The target is an ArsR/SmtB family transcription factor from Solirubrobacterales.

Target sequence: MPSDEQRPMPDLDLTAAALPPVVVERIADRFKLLSDPTRLRLVNALHVEGELSVGDLVERVGTSYGAVSKQLSLLRAQGVVSRRRDGTRIYYQICDPSLSDLCTAVCEGIRRDWAGWGAALERELTSTKEE

Starting minibinder: MTKKELLKELEAALNLELFAAEEEEEEEDDEEAYEYVKEANAAISKTFADIEESLGLDIEEIEAIMVEEFEENDNYSEANSKIFDKIEALIKAA

Predicted starting complex, target first:
Amino acid sequence: MPSDEQRPMPDLDLTAAALPPVVVERIADRFKLLSDPTRLRLVNALHVEGELSVGDLVERVGTSYGAVSKQLSLLRAQGVVSRRRDGTRIYYQICDPSLSDLCTAVCEGIRRDWAGWGAALERELTSTKEE
Amino acid sequence: MTKKELLKELEAALNLELFAAEEEEEEEDDEEAYEYVKEANAAISKTFADIEESLGLDIEEIEAIMVEEFEENDNYSEANSKIFDKIEALIKAA
Repeated sequence: MPSDEQRPMPDLDLTAAALPPVVVERIADRFKLLSDPTRLRLVNALHVEGELSVGDLVERVGTSYGAVSKQLSLLRAQGVVSRRRDGTRIYYQICDPSLSDLCTAVCEGIRRDWAGWGAALERELTSTKEE
Repeated sequence: MTKKELLKELEAALNLELFAAEEEEEEEDDEEAYEYVKEANAAISKTFADIEESLGLDIEEIEAIMVEEFEENDNYSEANSKIFDKIEALIKAA
């Protein structure tokens, strides 16, 4: 544990200090990426299976080629996903797992809130039992 | 299938894709949009399988054409037209 926590360096405990405005903006950008269910499904599919073609992603997510392609372009522009070309073929993979990590943290918080609410809601959400 | 039959099938599938993509973008929470997407994806999959079976073309090369045009063109209709032209060229060259 840091002794006094107030060091403004990359190795500093970020929970202990006010964030610089540029860091706040970058955090906000990552949350904007989480605001679209299609992007979340794409990131999840790549997280689970690793490298996939666009056809694979269309099959898993169930949206159109156009929608998948445009969402992948956005994720690439934000540095979350990279594209690899193998001859005439194109594959996608996660190069920054920050969105998957954020989703995991949010899911854990949701489970805790719902456990505190009541057993009926938890019983209706059987997916939490199978983890 | 003949090249002419494949091109007709491709055009029909890409028209379904265009309609589905536009409906998906305009409708926020609609089971009809989901059904249109499902229909379009099935038609695309069948068309690509028929092209591979008849001509031996690489499905993943064709998919790369779709990806690149959708990434380069904000307008779905313009992307769709360019996709058709590029795949048509592959079919005619096979």

Every structure and binding outcome here is a computed prediction, with no experimental measurement behind it.

## Variant 1

Problem: Imagine the starting binder, our current lead, with p.Glu17Asp, p.Glu68Ser, p.Phe70Leu and p.Tyr76Glu. Binder Glu17 hydrogen-bonds to the target's Tyr65–Gly66 backbone, Glu68 pairs with target Arg85, Phe70 rests on target Tyr65, Gly66 and Ser69, and Tyr76 on target Gly66 and Lys70. How would affinity compare?

Solution: Predicted affinity is lower. Asp17 and Leu70 keep their partners, but Ser68 loses the salt bridge and Glu76 only grazes the target, which may explain the drop.

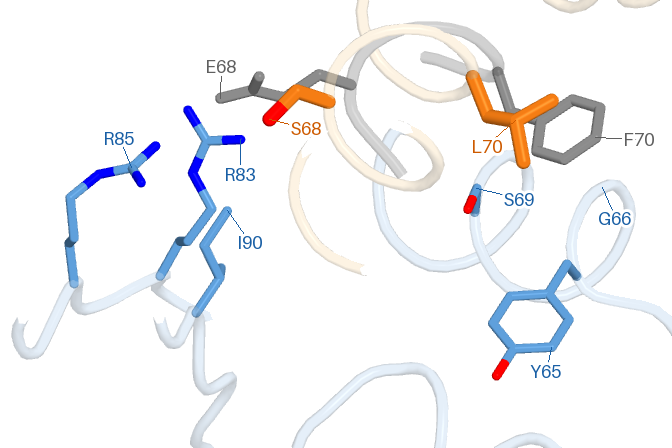
Edits p.Phe70Leu and p.Glu68Ser near target Tyr65 and Arg85, with old side chains gray, new ones orange and target residues blue. The close-ups each come from a single predicted structure, whose polar contacts are dashed; a bond that most other predictions lack is treated as absent in the text.

## Variant 2

Problem: Binder Val67 touches target Val54, Phe70 covers target Tyr65, and loop residue Asn75 grazes target Lys70. Is binding preserved with p.Val67Glu, p.Phe70Lys and p.Asn75His?

Solution: No, predicted binding falls sharply, and no reliable complex emerges. Putting charges into a hydrophobic patch is a likely cause.

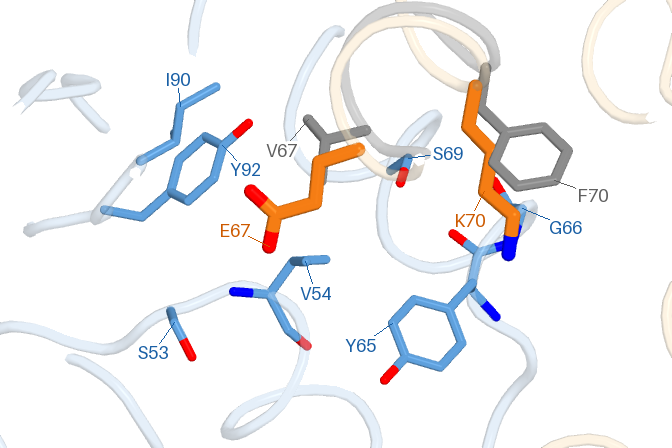
Edits p.Phe70Lys and p.Val67Glu overlaid on the earlier pose, near target Val54 and Tyr65.

## Variant 3

Problem: Binder Glu17, Glu24 and Asp74 hydrogen-bond to target Tyr65, Ser64 and Lys70 respectively, and Glu60 pairs with target Arg89. Any benefit from p.Glu17Gln, p.Glu24Gln, p.Glu60Arg and p.Asp74Glu?

Solution: None; they are a predicted liability. The binder docks differently, and all four positions lose steady contact. Arg60 may be repelled by target Arg89.

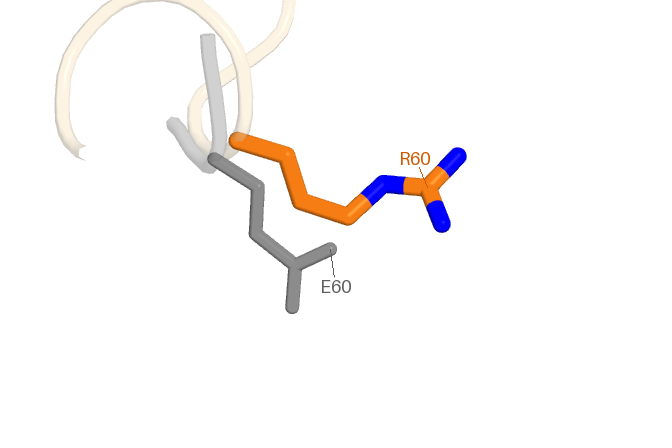
Edit p.Glu60Arg, with the old binder overlaid on the new pose and no target residue close enough to draw.

## Variant 4

Problem: Binder Glu17 bonds to the target's Tyr65–Gly66 backbone and Val37 touches target Thr63, while Asp30 and Ser45 have no steady partners. Is combining p.Glu17Gln, p.Asp30Glu, p.Val37Ser and p.Ser45Lys an upgrade or a downgrade?

Solution: A predicted upgrade, and all four enter the current lead. Gln17 both bonds to and leans on target Tyr65, Ser37 still touches target Thr63, Lys45 grazes target Glu59, and Glu30 stays clear. No single edit can be credited.

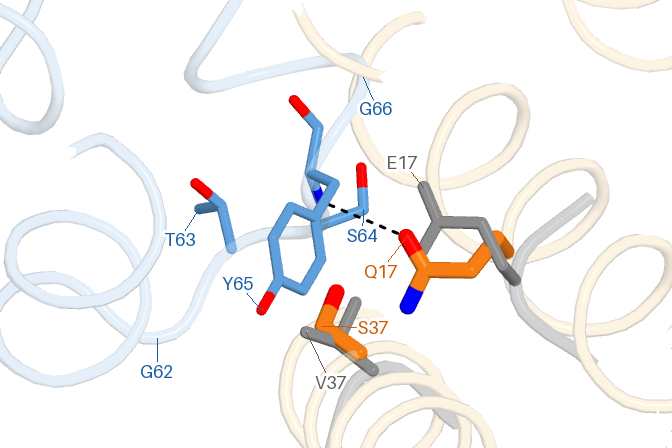
Edits p.Glu17Gln and p.Val37Ser beside target Thr63, Tyr65 and Gly66.

## Variant 5

Problem: Binder Glu24 hydrogen-bonds to target Ser64, Asn41 bonds to the target's Thr63 backbone, and Glu61 touches target Thr88. Any penalty from p.Glu24Val, p.Asn41Asp and p.Glu61Asp?

Solution: Yes, a large predicted penalty, with the pose left uncertain. Valine's side chain cannot hydrogen-bond, and aspartate lacks asparagine's donor group, so two polar anchors may fail together.

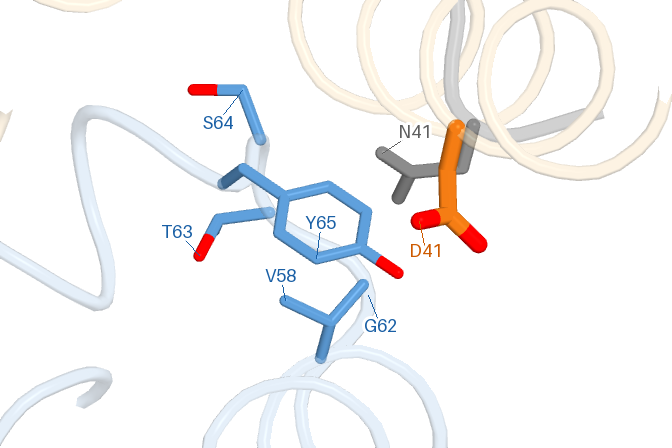
Edit p.Asn41Asp overlaid on the earlier pose, near target Gly62 and Thr63.

## Variant 6

Problem: Binder Glu24, in helix 1, lies against target Thr63 and bonds to both the side chain and backbone of target Ser64. Is a colleague right that p.Glu24His alone weakens binding?

Solution: Yes, predicted binding is far weaker, with no dependable pose. Histidine probably cannot reproduce the carboxylate's hold on this target loop.

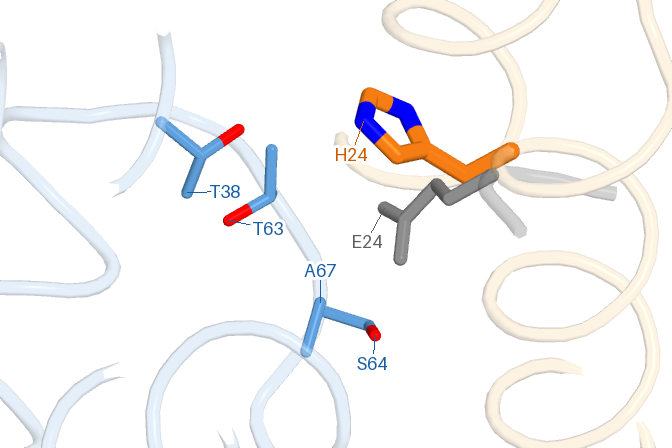
Edit p.Glu24His near target Thr63, Ser64 and Ala67.

## Variant 7

Problem: In binder helix 3, Glu61 touches target Thr88, Ala64 touches target Ile90, and Glu63 and Phe70 contact target Tyr65. How would affinity compare after p.Glu61Arg, p.Glu63Thr, p.Ala64Leu and p.Phe70Gly?

Solution: Predicted affinity is far lower, and no convincing complex forms. Losing the Phe70 ring and shortening Glu63 plausibly strip support from target Tyr65.

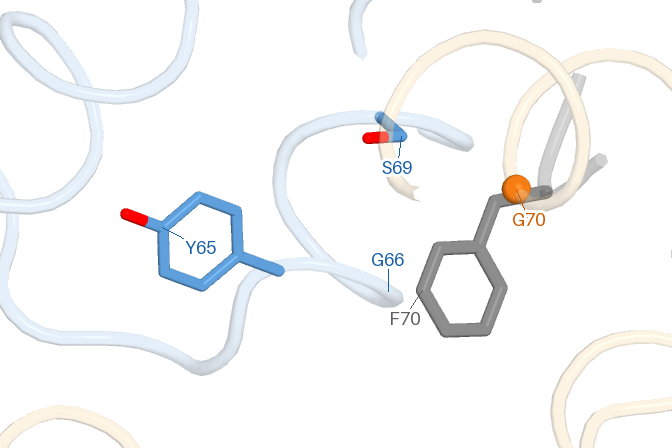
Edit p.Phe70Gly overlaid on the earlier pose, near target Tyr65, Gly66 and Ser69.

## Variant 8

Problem: Binder Ile44 touches target Tyr65, Ala64 touches target Ile90, and the Asp74 backbone bonds to target Lys70. Does binding survive p.Ile44Leu, p.Ala64Leu and p.Asp74His?

Solution: No, it is predicted to be greatly reduced, with no trustworthy pose. Leu64, shared with variant 7, may be too bulky, though it is never tested alone.

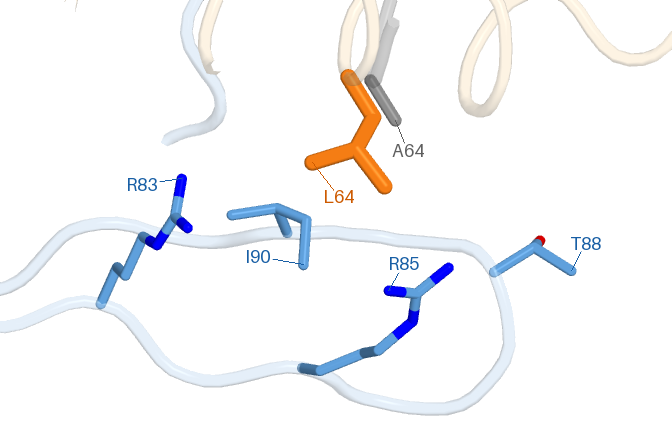
Edit p.Ala64Leu near target Arg85, Thr88 and Ile90.

## Variant 9

Problem: Binder Ser37, in helix 2, sits against target Thr63. Any benefit from p.Ser37Glu?

Solution: None; it is a major predicted liability. Glu37 gains a hydrogen bond to target Thr63 and binder Phe48 meets target Tyr65, but binder Glu24 loses its hold on target Thr63 and Ser64. The longer, acidic side chain seems to displace a more valuable anchor.

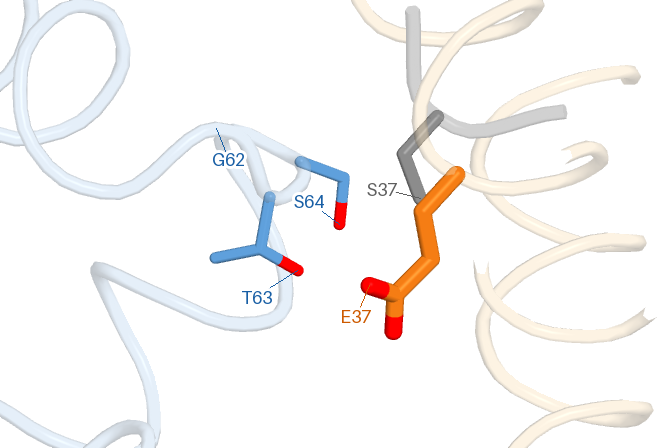
Edit p.Ser37Glu beside target Gly62, Thr63 and Ser64.

## Variant 10

Problem: Binder Ala64 rests against Ile90 on a target strand. Is p.Ala64Asp an upgrade or a downgrade?

Solution: A predicted downgrade. Asp64 adds contact with target Arg89 and a hydrogen bond to the target's Ile90 backbone, so the contacts alone do not explain it. Burying a charge in a tight space may cost more than it earns.

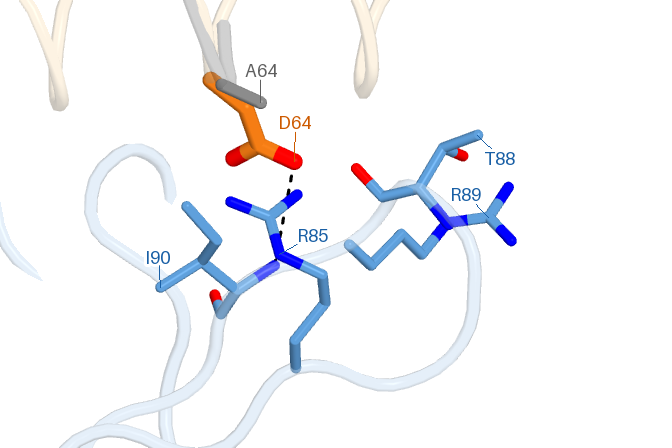
Edit p.Ala64Asp near target Arg89 and Ile90.

## Variant 11

Problem: Binder Met66 touches target Tyr65, Glu68 pairs with target Arg85, and Asn75 grazes target Lys70. Any penalty from p.Met66Gln, p.Glu68Gln and p.Asn75Thr?

Solution: Yes, a heavy predicted penalty, and the pose is unreliable. Glutamine is more polar than methionine and lacks glutamate's charge, so both packing and the salt bridge probably suffer.

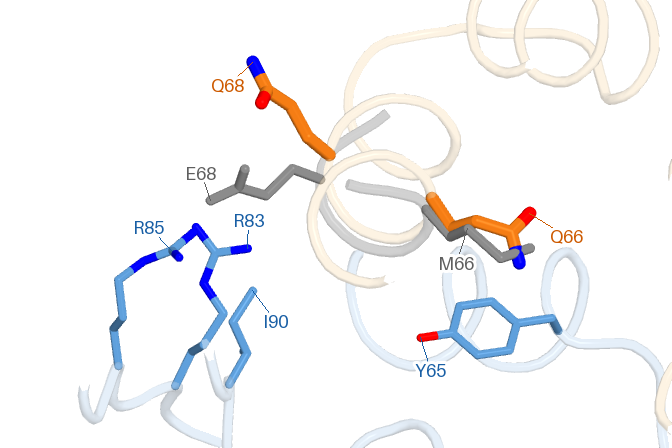
Edits p.Glu68Gln and p.Met66Gln near target Tyr65 and Arg85.

## Variant 12

Problem: Binder Ser37 touches target Thr63, Phe70 covers target Tyr65, and Asn75 brushes target Lys70. A colleague expects poorer binding from p.Ser37Gln, p.Phe70Leu and p.Asn75Glu. Do you agree?

Solution: The prediction agrees: binding is much poorer, with no secure pose. Gln37 may crowd the target loop, as Glu37 seems to, while Leu70 offers less surface than a ring.

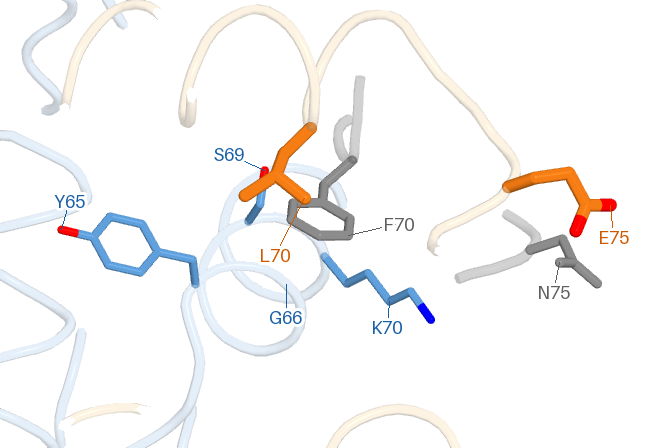
Edits p.Phe70Leu and p.Asn75Glu near target Tyr65 and Lys70.

## Variant 13

Problem: Binder Glu68 pairs with target Arg85 and touches target Ile90. Imagine changing only this residue, with p.Glu68Asp. How would affinity compare?

Solution: Predicted affinity is higher, and the edit joins the current lead. Asp68 gives up target Ile90 but forms salt bridges with both target Arg83 and Arg85. The shorter side chain apparently places its charge better.

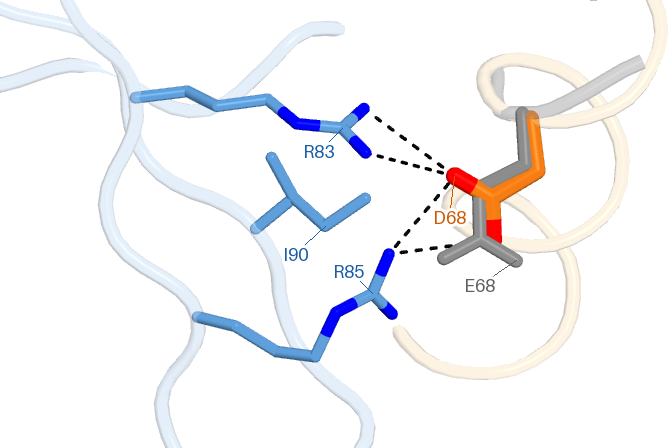
Edit p.Glu68Asp beside target Arg83, Arg85 and Ile90.

## Variant 14

Problem: Binder Asn41 bonds to the target's Gly62–Thr63 backbone, Lys45 now pairs with target Glu59, Glu71 pairs with target Arg76 and Arg83, and Tyr76 touches target Gly66 and Lys70. Is binding preserved with p.Asn41Asp, p.Lys45Pro, p.Glu71His and p.Tyr76Phe?

Solution: No, predicted binding drops steeply, and the pose is uncertain. Proline may distort helix 2, His71 lacks the negative charge, and Asp41 loses a donor.

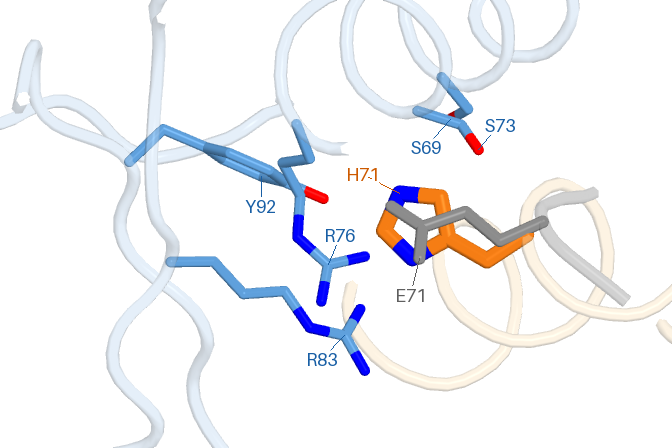
Edit p.Glu71His overlaid on the earlier pose, near target Arg76 and Arg83.

## Variant 15

Problem: Binder Ala21 grazes target Ser64, Val67 touches target Val54, Asp68 bridges target Arg83 and Arg85, and Phe70 covers target Tyr65. Any benefit from p.Ala21Glu, p.Val67Ile, p.Asp68Glu and p.Phe70Tyr?

Solution: None; the set is a predicted liability. Glu21 and Ile67 add contacts and Tyr70 keeps its partners, but Glu68 loses target Arg83, binder Glu24 leaves target Thr63, and binder Asn41 releases target Gly62. These losses probably outweigh the gains.

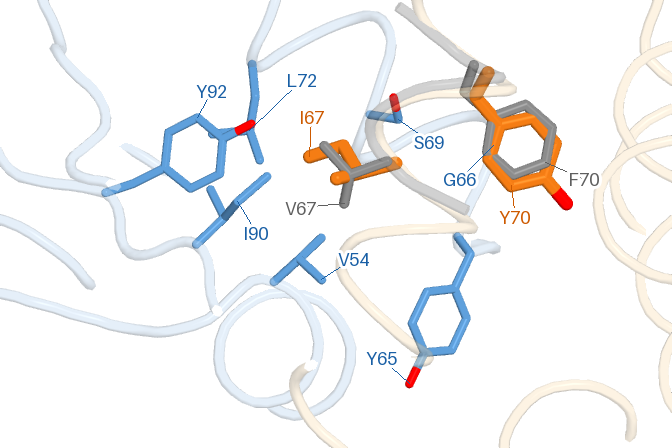
Edits p.Val67Ile and p.Phe70Tyr near target Val54, Tyr65 and Ser69.

## Variant 16

Problem: Binder Ala42 has no steady partner, Ala64 touches target Ile90, and Tyr76 touches target Gly66 and Lys70. Is combining p.Ala42Lys, p.Ala64Gly and p.Tyr76Phe an upgrade or a downgrade?

Solution: A predicted upgrade, and all three pass into the current lead. Lys42 stays clear, Gly64 only skims target Thr88 and Ile90, and Phe76 keeps the ring's contacts. Binder Glu60 loses its salt bridge to target Arg89. The contacts do not explain the gain, though glycine might ease crowding.

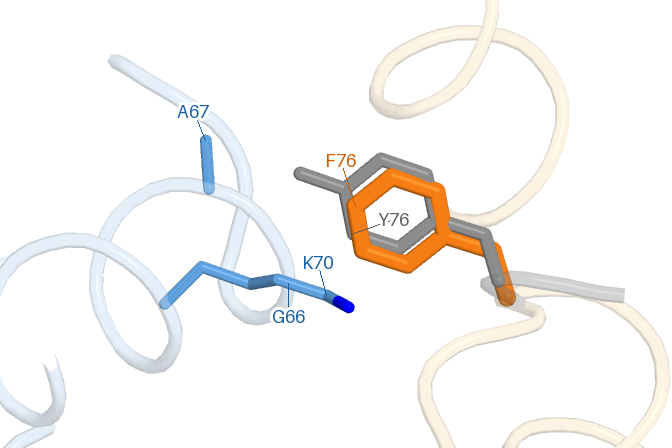
Edit p.Tyr76Phe beside target Gly66, Ala67 and Lys70.

## Variant 17

Problem: Binder Glu24 holds target Ser64, Glu60 bonds to target Tyr91 near the like-charged target Asp56, Phe70 covers target Tyr65, and Ile87 has no steady partner. Any penalty from p.Glu24His, p.Glu60Asp, p.Phe70Leu and p.Ile87Leu?

Solution: Yes, a predicted penalty. Asp60 pairs with target Arg89, Leu70 keeps its partners and Leu87 stays clear. However, His24 touches only target Ala67, and binder Gln17 and Asn41 each lose a hydrogen bond, probably loosening the grip around the target loop.

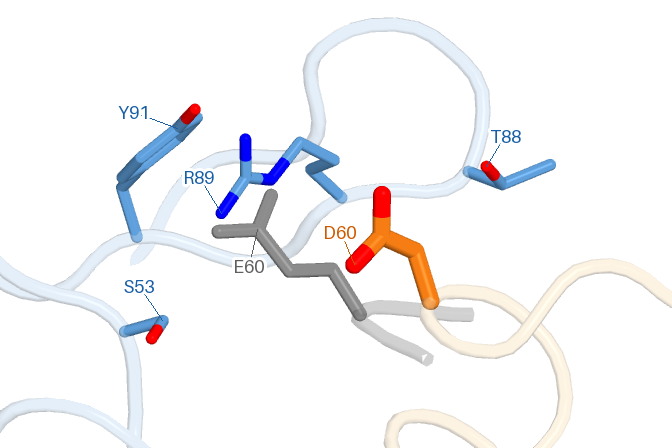
Edit p.Glu60Asp near target Arg89 and Tyr91.

## Variant 18

Problem: Binder Glu24 holds target Ser64, while Lys38 and Lys45 graze target Gly62 and Glu59. Is a colleague right to expect weaker binding from p.Glu24Ile, p.Lys38Glu and p.Lys45Arg?

Solution: Yes, predicted binding is far weaker. All three new residues merely brush the target, and binder Gln17 and Phe48 lose target Tyr65. The missing Glu24 hydrogen bonds are the likeliest cause.

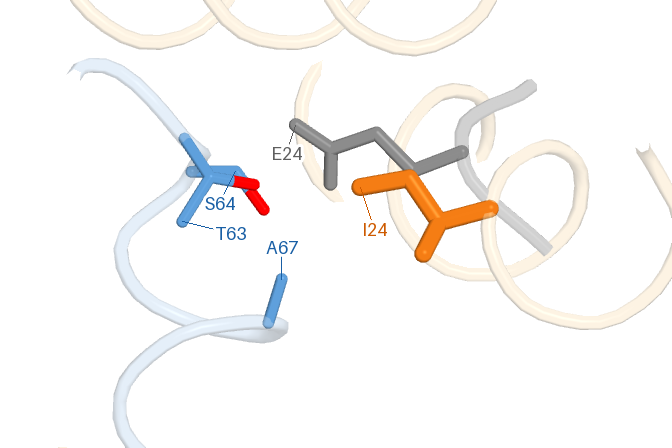
Edit p.Glu24Ile near target Thr63, Ser64 and Ala67.

## What the target wants

The best design is variant 16, which also carries the edits of variants 4 and 13. It is predicted to bind far better than the starting binder, with a confidently modelled interface.

Final sequence: MTKKELLKELEAALNLQLFAAEEEEEEEDEEEAYEYSKEANKAIKKTFADIEESLGLDIEEIEGIMVDEFEENDNFSEANSKIFDKIEALIKAA

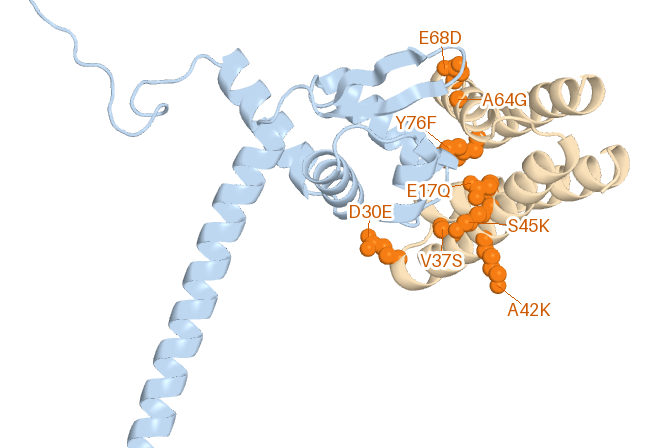
The final complex, with the target pale blue, the binder pale orange and side chains that differ from the start as orange spheres.

At the target's Gly62–Ser64 loop, the predictions favor hydrogen bonds from binder Glu24 and Asn41, with a small residue such as serine at position 37. Around target Tyr65, they favor packing from binder Ile44, Phe48, Met66 and Phe70, plus hydrogen bonds from Gln17 and Glu63. Nearby, binder Val67 meets target Val54, and Phe76 covers target Gly66 and Lys70.

Target Arg76, Arg83, Arg85 and Arg89 call for acidic partners, supplied by binder Glu71, Asp68 and Asp58. Binder position 64, facing target Ile90, appears to suit glycine or alanine.

The predictions argue against replacing binder Glu24, lengthening residue 37, adding charge or bulk at position 64, and trading an existing anchor for a new contact. The evidence is clearest at binder positions 24, 37, 64 and 68, where edits are tested alone. Elsewhere it rests on combined edits and modelled contacts.